User: A tyrosine on a helix, surrounded by leucines, marks the binding site on this target, a STAS domain-containing protein from Betaproteobacteria. The binder is a nanobody.

Target sequence: MAELVQFNVAERITEIANKWHVYGNVLVDNANLILNHSATFKMNGEIEVDFSGVDNVDTSALSLMLEWQRRAVAASCKIKFTNLPANLSSLADLYGIQDFIPLSFH

Starting nanobody: QWQLVESGGGLVQAGGSLRLSCTASGFTFSDYIMGWYRQTAGNEREWVALIRPGGSTVYADSVKGRFTISRDNAKNTVYLQMNSLKPEDTAVYYCTAHRLDESRGELDLYWGQGTPVTVSS

Predicted complex (target, then binder):
């Protein structure tokens, strides 16, 4: 458990069928807990990761998306990322991540 | 073995200025996106400014117009010029280096030890 930050990971990422909902901040200090929880999620078919509930992000959100893309490829399933916050687009462009993650048009 | 060593932190009055420096060793500095994060007491770390090898920059909204990130690739050094400082800028400031490893599809992230900045009213 993080020191002062109350962190209930079940409230930060949820799975309903093949749609994952991400909520709150996705930052360097919490991203690994979100990633580890998502390892319990089903990886088949087509998965949508919906960022509409996300407030603040940093470059760790890009790292999550890269790892989720690798998991999807390993499981022979498709994954897409929707409703990305605008500042995440600026960070993705800065790092050139679009060349590795096919970001779907909304 | 690579290192990031920050310097330039300290105590400054509100409205004042500080310049942070971070010297890198043990990797090809010119291949990395350099940056600064900060952590205020009781909070998660947040990014402040990032700079590509070619010089393009991105700033967090809270610091735009007050902070300027720059790099000197010949000296393996990244700087953060902090002007018009406010008490809410009080934090430990961390130097960072990022590289997208295209062969692995991974974002490598390196951290310095941090340099504390205190802005007094």
């Amino acid at each position: 458990m993080a020191e002062l930050v109350q962190f209930n990971v079940a409230e930060r990422i949820t799975e309903i069928a093949n749609k994952w909902h991400v909520y709150g901040n996705v930052l360097v200090d919490n991203a690994n807990l979100i990633l580890n929880h998502s390892a319990t999620f089903k990886m088949n078919g087509e998965i949508e990761v919906d960022f509409s509930g996300v407030d603040n992000v940093d470059t760790s959100a890009l790292s999550l998306m890269l790892e989720w893309q690798r998991r999807a490829v390993a499981a022979s399933c498709k994954i897409k990322f929707t409703n990305l916050p605008a500042n995440l687009s600026s960070l993705a462009d800065l790092y050139g991540i679009q060349d590795f993650i096919p970001l779907s048009f909304h | 073995q690579w290192q990031l060593v920050e310097s330039g932190g300290g105590l400054v009055q509100a409205g004042g200025s500080l310049r942070l420096s971070c010297t890198a060793s043990g990797f090809t500095f010119s291949d990395y996106i350099m940056g600064w994060y900060r952590q205020t007491a009781g909070n998660e770390r947040e990014w402040v400014a990032l700079i590509r090898p070619g010089g393009s920059t991105v700033y967090a909204d809270s610091v735009k117009g007050r902070f300027t990130i720059s790099r000197d690739n010949a000296k393996n050094t990244v700087y953060l010029q902090m002007n018009s400082l406010k008490p809410e800028d009080t934090a430990v400031y961390y130097c960072t280096a990022h590289r997208l490893d295209e062969s692995r599809g991974e974002l490598d992230l390196y951290w310095g030890q941090g340099t504390p900045v205190t802005v007094s009213s």

How do the two meet?

Expert: That tyrosine is the target's Y95, and the nanobody's I33, H98 and L107 gather around it. Nanobody framework residues cover target residues L27 to N30 and V57 to T59, while CDR3 reaches target R70 and F100. Numbering is sequential along each chain and follows no antibody scheme. Every structure and binding outcome here comes from computation rather than experiment.

User: The first step is G105W in the nanobody's CDR3, where the glycine backbone hydrogen-bonds to target R70. Is there any binding benefit?

Expert: Yes, a predicted benefit. The tryptophan keeps that bond and lies against target Q69 and R70, although binder E106 loses its contact with R70. The large ring probably covers helix surface that glycine leaves bare. G105W enters the baseline, the best design so far, on which each new mutation is made.

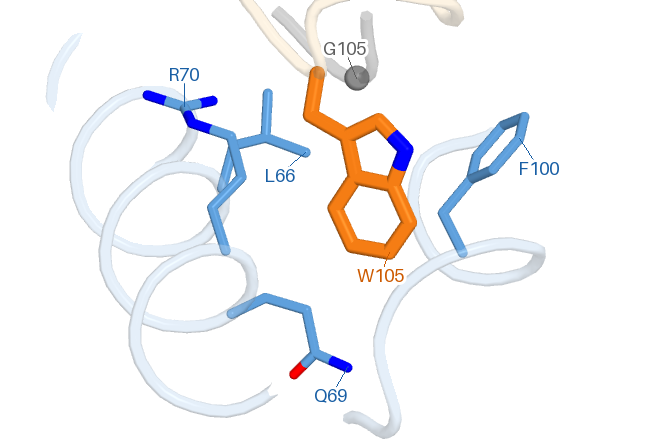
G105W is shown with the old residue in gray, the new one in orange, and target L66, Q69, R70 and F100 in blue. The close-ups each come from a single predicted structure, whose polar contacts are dashed; the description keeps to bonds found in a majority of the models.

User: In CDR3, L100 touches the target's F100, and L107 touches target L62, L66 and Y95. What happens to binding in the L100F+L107Y variant?

Expert: It likely goes down sharply. No reliable bound arrangement emerges, so there are no new contacts to read. The aromatic rings may be too bulky for spaces that fit leucine, but neither mutation can be blamed alone.

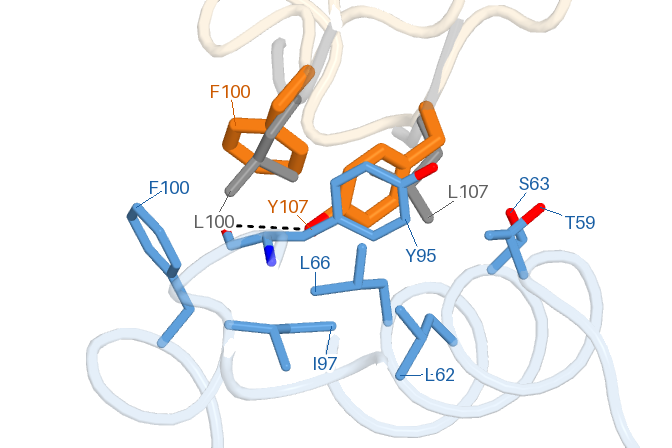
L100F+L107Y is shown with target T59, L62, S63, L66, Y95, I97 and F100.

User: S103 in CDR3 has no lasting contact with the target. If S103A were made, would binding suffer?

Expert: No, it is expected to hold steady. Alanine makes no lasting contact either, so the hydroxyl seems to matter little. The baseline keeps serine.

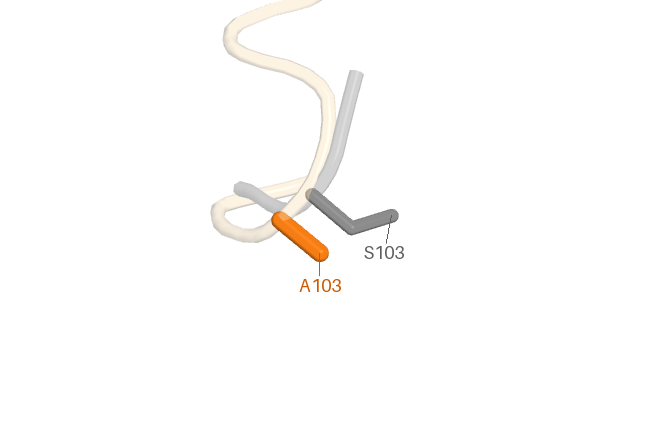
S103A is shown with no target residue near enough to draw.

User: E102 in CDR3 rests against target F100. After the E102I mutation, does binding go down?

Expert: No, predicted binding goes up instead, and by a lot. Isoleucine meets the same ring, and binder W105 gains contact with target L66. Meanwhile binder L107 loses target L62 and L66, and binder R45 loses target V28. A branched hydrocarbon probably suits the phenylalanine better than a carboxylate, which is costly to shield from water. The baseline becomes G105W+E102I.

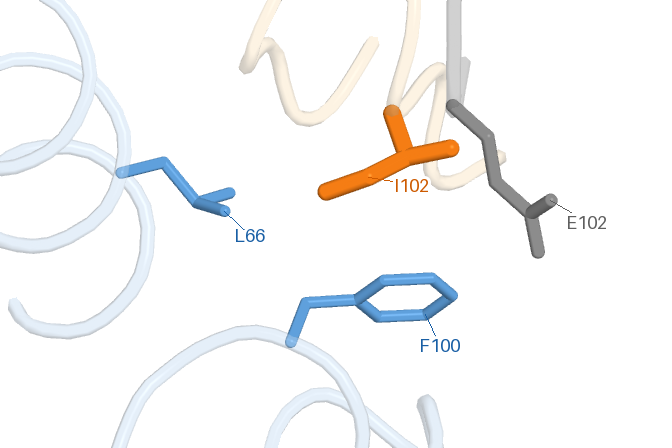
E102I is shown beside target L66 and F100.

User: Binder W105 now lies against target L66, Q69 and R70. Is it true that reverting it, W105G, would leave binding unaffected?

Expert: No, modelled binding drops steeply. Glycine offers only a backbone hydrogen bond to target R70. Elsewhere, binder Y37 gains target D58 and binder V58 loses target L94. The loss suggests that the surface covered by the ring is what makes this position valuable.

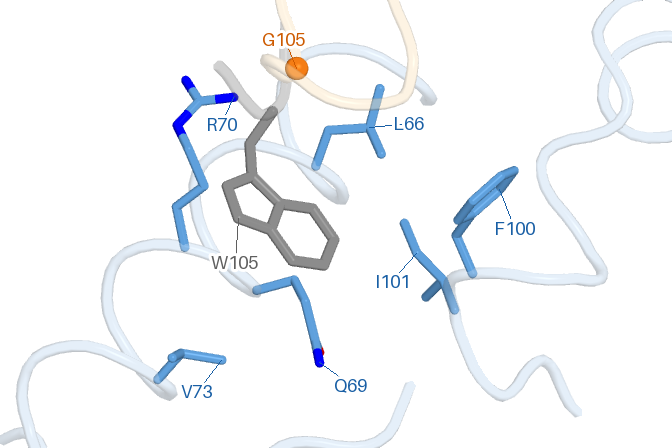
W105G is shown with target L66, Q69, R70, V73, F100 and I101.

User: S56 in CDR2 only grazes target L94. True or false: S56I would boost affinity.

Expert: False; computed affinity stays level. Isoleucine also just brushes L94, probably from too far out for its extra hydrophobic surface to be buried. Serine stays.

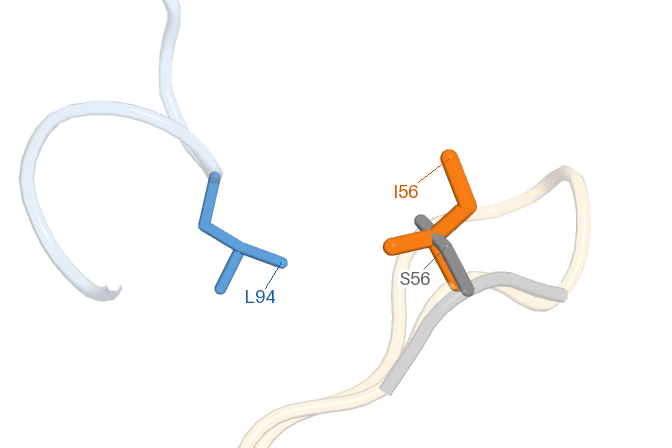
S56I is shown near target L94.

User: R52 in CDR2 hydrogen-bonds to the backbone of target D93 and L94 and leans on L94. Any binding benefit from R52W?

Expert: None. It is a large predicted liability. Tryptophan retains the interactions with L94 but lacks the bond to D93, and binder I33 loses contact with L94. Arginine's flexible reach and multiple donors likely serve these backbone carbonyls better than a rigid indole can.

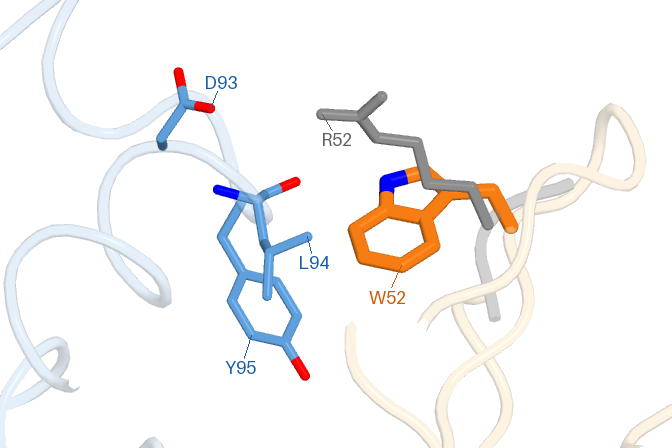
R52W is shown with target D93, L94 and Y95.

User: H98 in CDR3 both touches target Y95 and hydrogen-bonds to it. What happens to binding with H98V?

Expert: It likely goes down. Valine still touches Y95, but its side chain cannot hydrogen-bond. Binder Y37 switches its hydrogen bond from target T59 to Y95, and several packing contacts shift. Histidine seems to supply a polar partner for the tyrosine that this rearrangement does not fully replace.

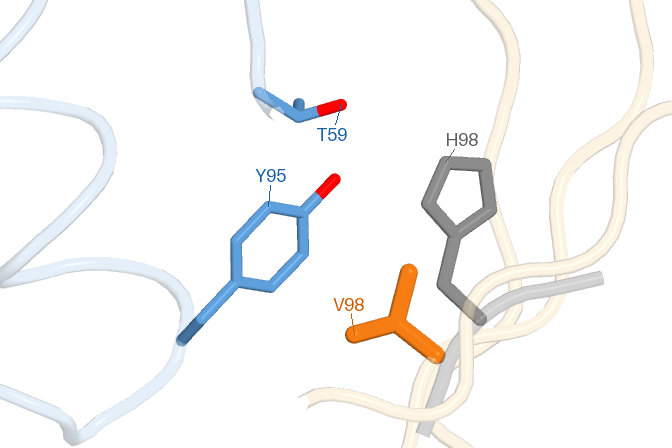
H98V is shown with target T59 and Y95.

User: Back to binder W105, against target L66, Q69 and R70. If W105M were made, would binding suffer?

Expert: Yes, it is predicted to suffer badly. Methionine touches target R70 and F100, with a backbone bond to R70, but misses L66 and Q69. Binder L100 also loses target L66. Hydrophobicity alone appears insufficient here, and the broad, flat shape of tryptophan probably matters.

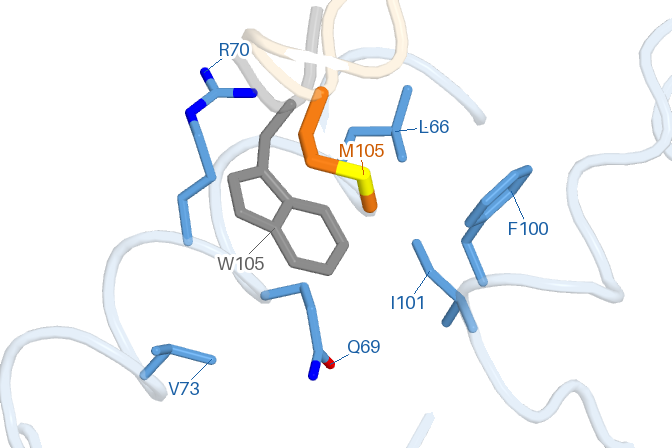
W105M is shown with target L66, Q69, R70, V73, F100 and I101.

User: I33 in CDR1 contacts target L94 and Y95, while L109 in CDR3 skims target V28. After I33F+L109E, does binding go down?

Expert: No, computed binding rises. Binder F33 sits against target Y95, and binder E109 lightly brushes target V28 and T59. In the framework, Y37 gains contact with target D58 and a bond to the T59 backbone, and R45 regains target V28. Aromatic packing or a better seated framework could explain the gain, but the two mutations' shares cannot be separated. Both join G105W+E102I in the baseline.

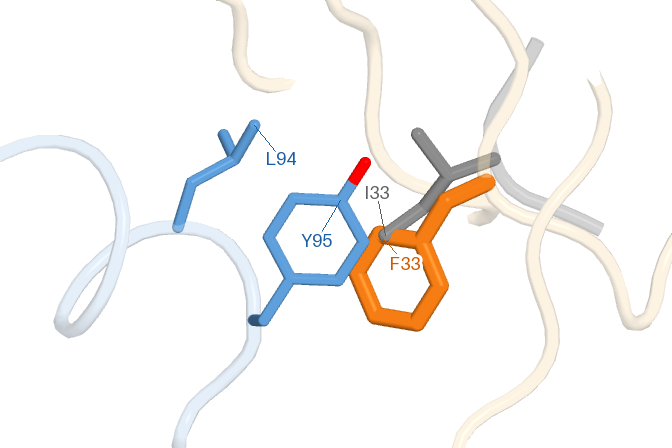
I33F is shown beside target L94 and Y95.

User: Binder F33 and L107 both rest on target Y95. Is it true that F33E+L107G would leave binding unaffected?

Expert: No, predicted binding falls heavily, and the nanobody has no dependable placement on the target. Putting a charge beside the tyrosine while deleting another neighbouring side chain plausibly dismantles its nonpolar surroundings, though either mutation could dominate.

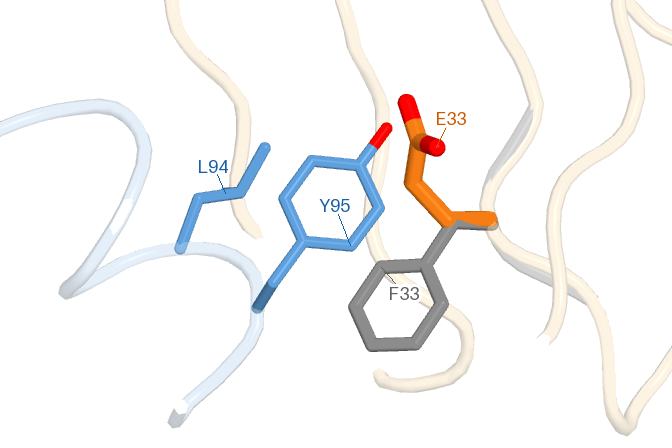
F33E is shown with target L94 and Y95, the variant overlaid on the earlier design's pose.

User: E106 in CDR3 makes only glancing contact with target L66. True or false: E106L would boost affinity.

Expert: False; modelled affinity is about the same. Leucine scarcely reaches L66 either. Trading glutamate for a hydrocarbon seems to pay only where the side chain really meets the target, as at binder position 102. The baseline keeps E106.

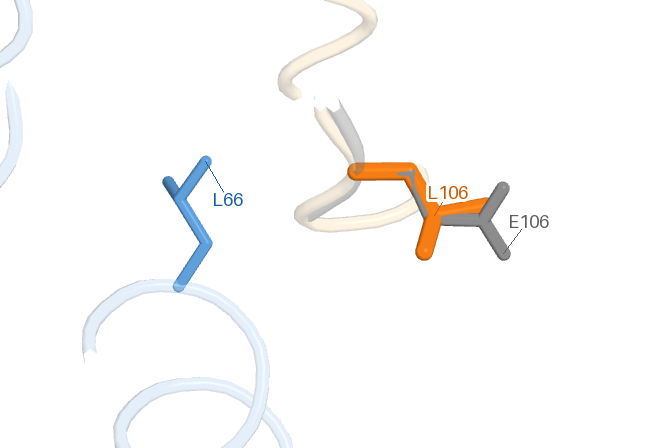
E106L is shown near target L66.

User: The nanobody's V58, in CDR2, touches target L94. Any binding benefit from V58L?

Expert: No benefit and no harm are predicted. Leucine reaches target S90 and L91 as well as L94, and the contacts do not explain why that wider reach brings nothing. Valine stays.

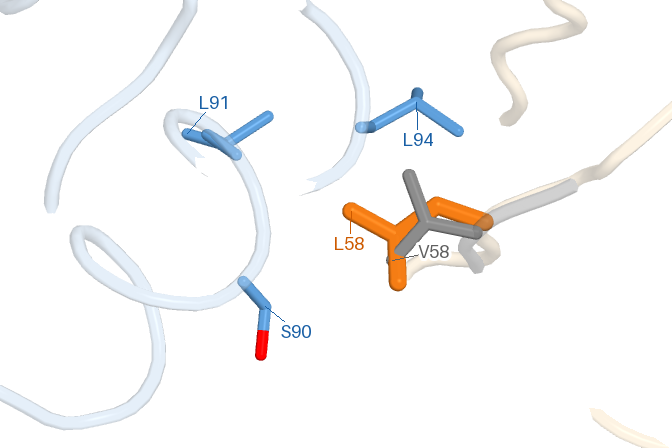
V58L is shown with target S90, L91 and L94.

User: Binder E109 sits at the fringe of target V28 and T59. What happens to binding in the E109Y variant?

Expert: It likely goes down. Tyrosine presses on target T59, hydrogen-bonds to it, and bonds to the backbone of target T59 and S60. Binder F33 and L107 gain contacts too. However, binder Y37 loses target D58 and its bond to the T59 backbone, and binder W47 loses its bond to the backbone of target V57. The new ring may displace framework interactions worth more than those it adds.

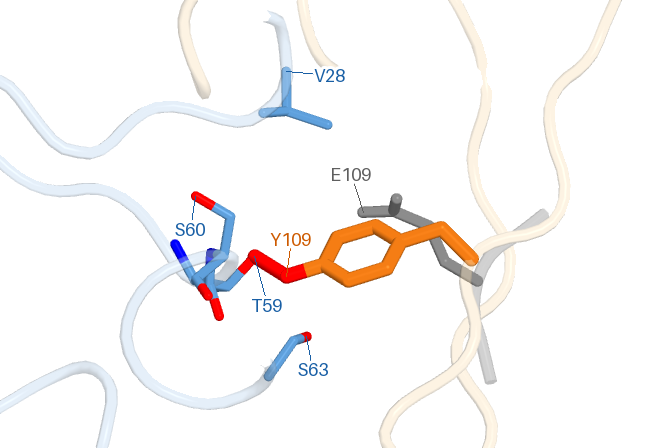
E109Y is shown with target V28, T59, S60 and S63.

User: Binder F33 lies against target Y95, and I51 in CDR2 hardly reaches target L94. If F33Y+I51V were made, would binding suffer?

Expert: Yes, it is expected to suffer. Binder Y33 still meets Y95, while V51 has no stable target contact. Binder Y37 gains a bond to Y95 but gives up target V28, D58 and the T59 backbone. New contacts from binder W47 and E109 apparently do not compensate. A disturbed framework is again a possible cause, though it cannot be assigned to either mutation.

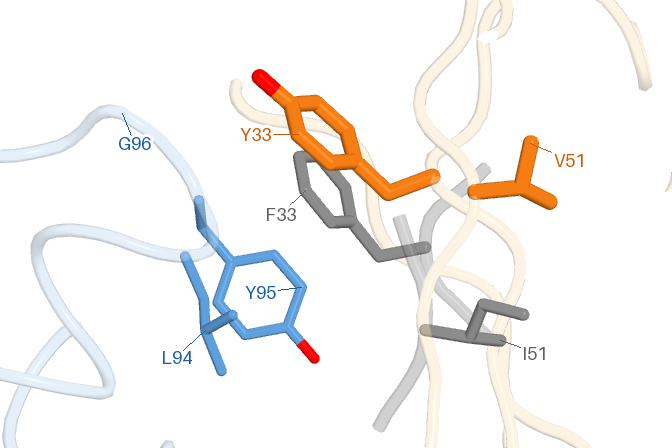
F33Y+I51V is shown with target L94, Y95 and G96.

User: This step changes binder F33, on target Y95, and binder W105, now on target L66, Q69, R70 and I101. Is it true that F33V+W105G would leave binding unaffected?

Expert: No, computed binding drops a long way. Valine still touches Y95, but glycine has only its backbone bond to R70. Binder H98 gains a bond to target T59, while binder Y37, W47 and L50 each lose some packing. W105G is very damaging by itself in the earlier step, so it probably explains much of this; the effect of F33V is unresolved.

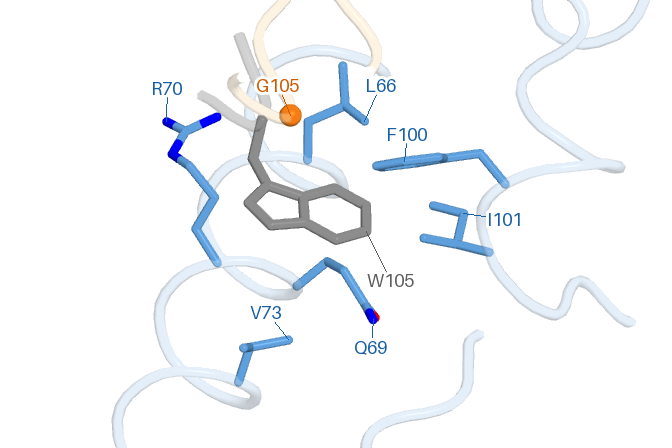
W105G is shown among target L66, Q69, R70, V73, F100 and I101.

User: Binder L100 nestles against target L66, I97 and F100, and binder W105 covers target L66, Q69, R70 and I101. True or false: L100F+W105A would boost affinity.

Expert: False; predicted affinity falls sharply, and no trustworthy complex emerges. Losing the indole is a likely cause, given the other replacements of W105. L100F may add crowding, but neither step containing it isolates its effect.

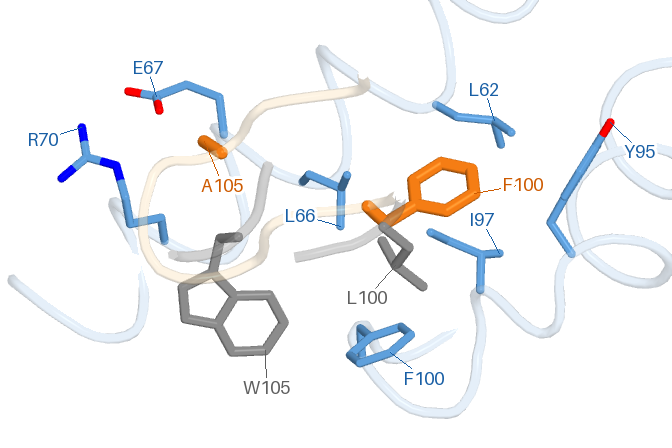
L100F+W105A is shown with target L62, L66, E67, R70, Y95, I97 and F100.

User: Binder R52 bonds to the backbone of target D93 and L94, while binder W105 lies over target L66, Q69, R70 and I101. After R52W+W105M, does binding go down?

Expert: Yes, modelled binding goes far down, with no convincing bound position. Each mutation is strongly unfavourable alone, and together they presumably weaken separate anchors of the interface.

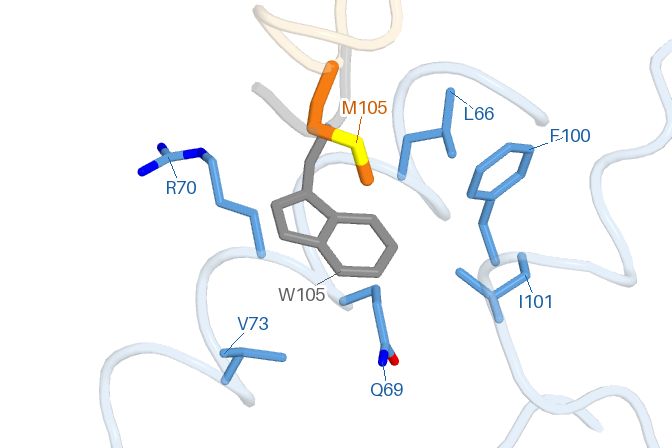
W105M is shown among target L66, Q69, R70, V73, F100 and I101.

User: L50 in CDR2 contacts target T59, L94 and Y95. Is it true that L50N would leave binding unaffected?

Expert: Yes, essentially unaffected in the prediction. Asparagine trades that packing for a hydrogen bond to Y95. Binder W47 loses its bond to target V57, and binder W111 loses target V28. The new polar interaction may offset those losses. The baseline keeps leucine.

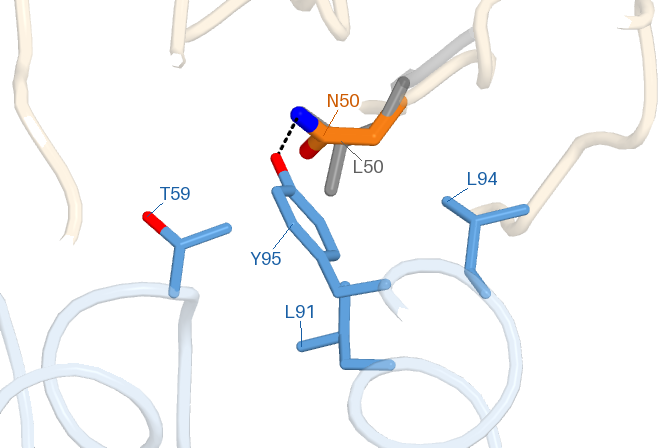
L50N is shown with target T59, L91, L94 and Y95.

User: Which design is best overall?

Expert: It is the one carrying I33F+E102I+G105W+L109E. Its predicted binding is far better than the starting nanobody's, and its interface is modelled with confidence.

Final sequence: QWQLVESGGGLVQAGGSLRLSCTASGFTFSDYFMGWYRQTAGNEREWVALIRPGGSTVYADSVKGRFTISRDNAKNTVYLQMNSLKPEDTAVYYCTAHRLDISRWELDEYWGQGTPVTVSS

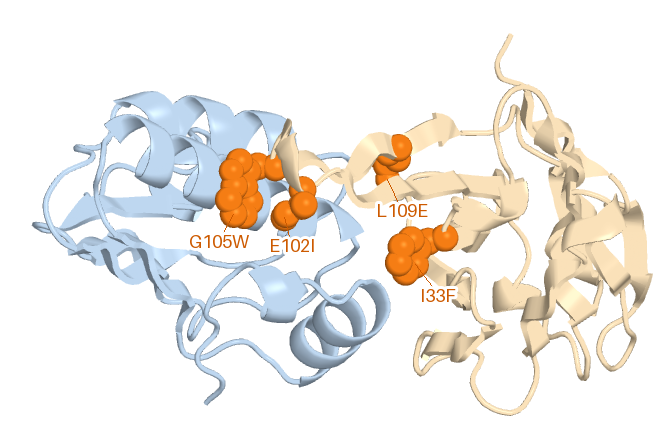
The whole final complex is shown with the target in pale blue, the binder in pale orange, and side chains that differ from the start as orange spheres.

User: What does this target want from a binder?

Expert: The predictions favor well-fitted nonpolar side chains in CDR3: a tryptophan at 105 across target L66, Q69, R70 and I101, and an isoleucine at 102 against target F100, with binder L100 alongside. Around target Y95, they favor packing from binder F33 and L107 and a hydrogen bond from binder H98, although the gain with F33 is seen only together with E109. Binder position 52 is well served by arginine, which bonds to the backbone of target D93 and L94. The framework carries the rest, with Y37 and W47 on target V57 to T59, E44 beside target L27, and R45 in a salt bridge with target D29.

The predictions argue against shrinking binder W105, putting tryptophan at 52 or valine at 98, and adding a tyrosine at 109, where new bonds come with lost framework contacts. Paired mutations that replace binder L100 or L107 also fare poorly. The substitutions at binder positions 50, 56, 58, 103 and 106 leave predicted binding about level, so those look like the places with room to vary.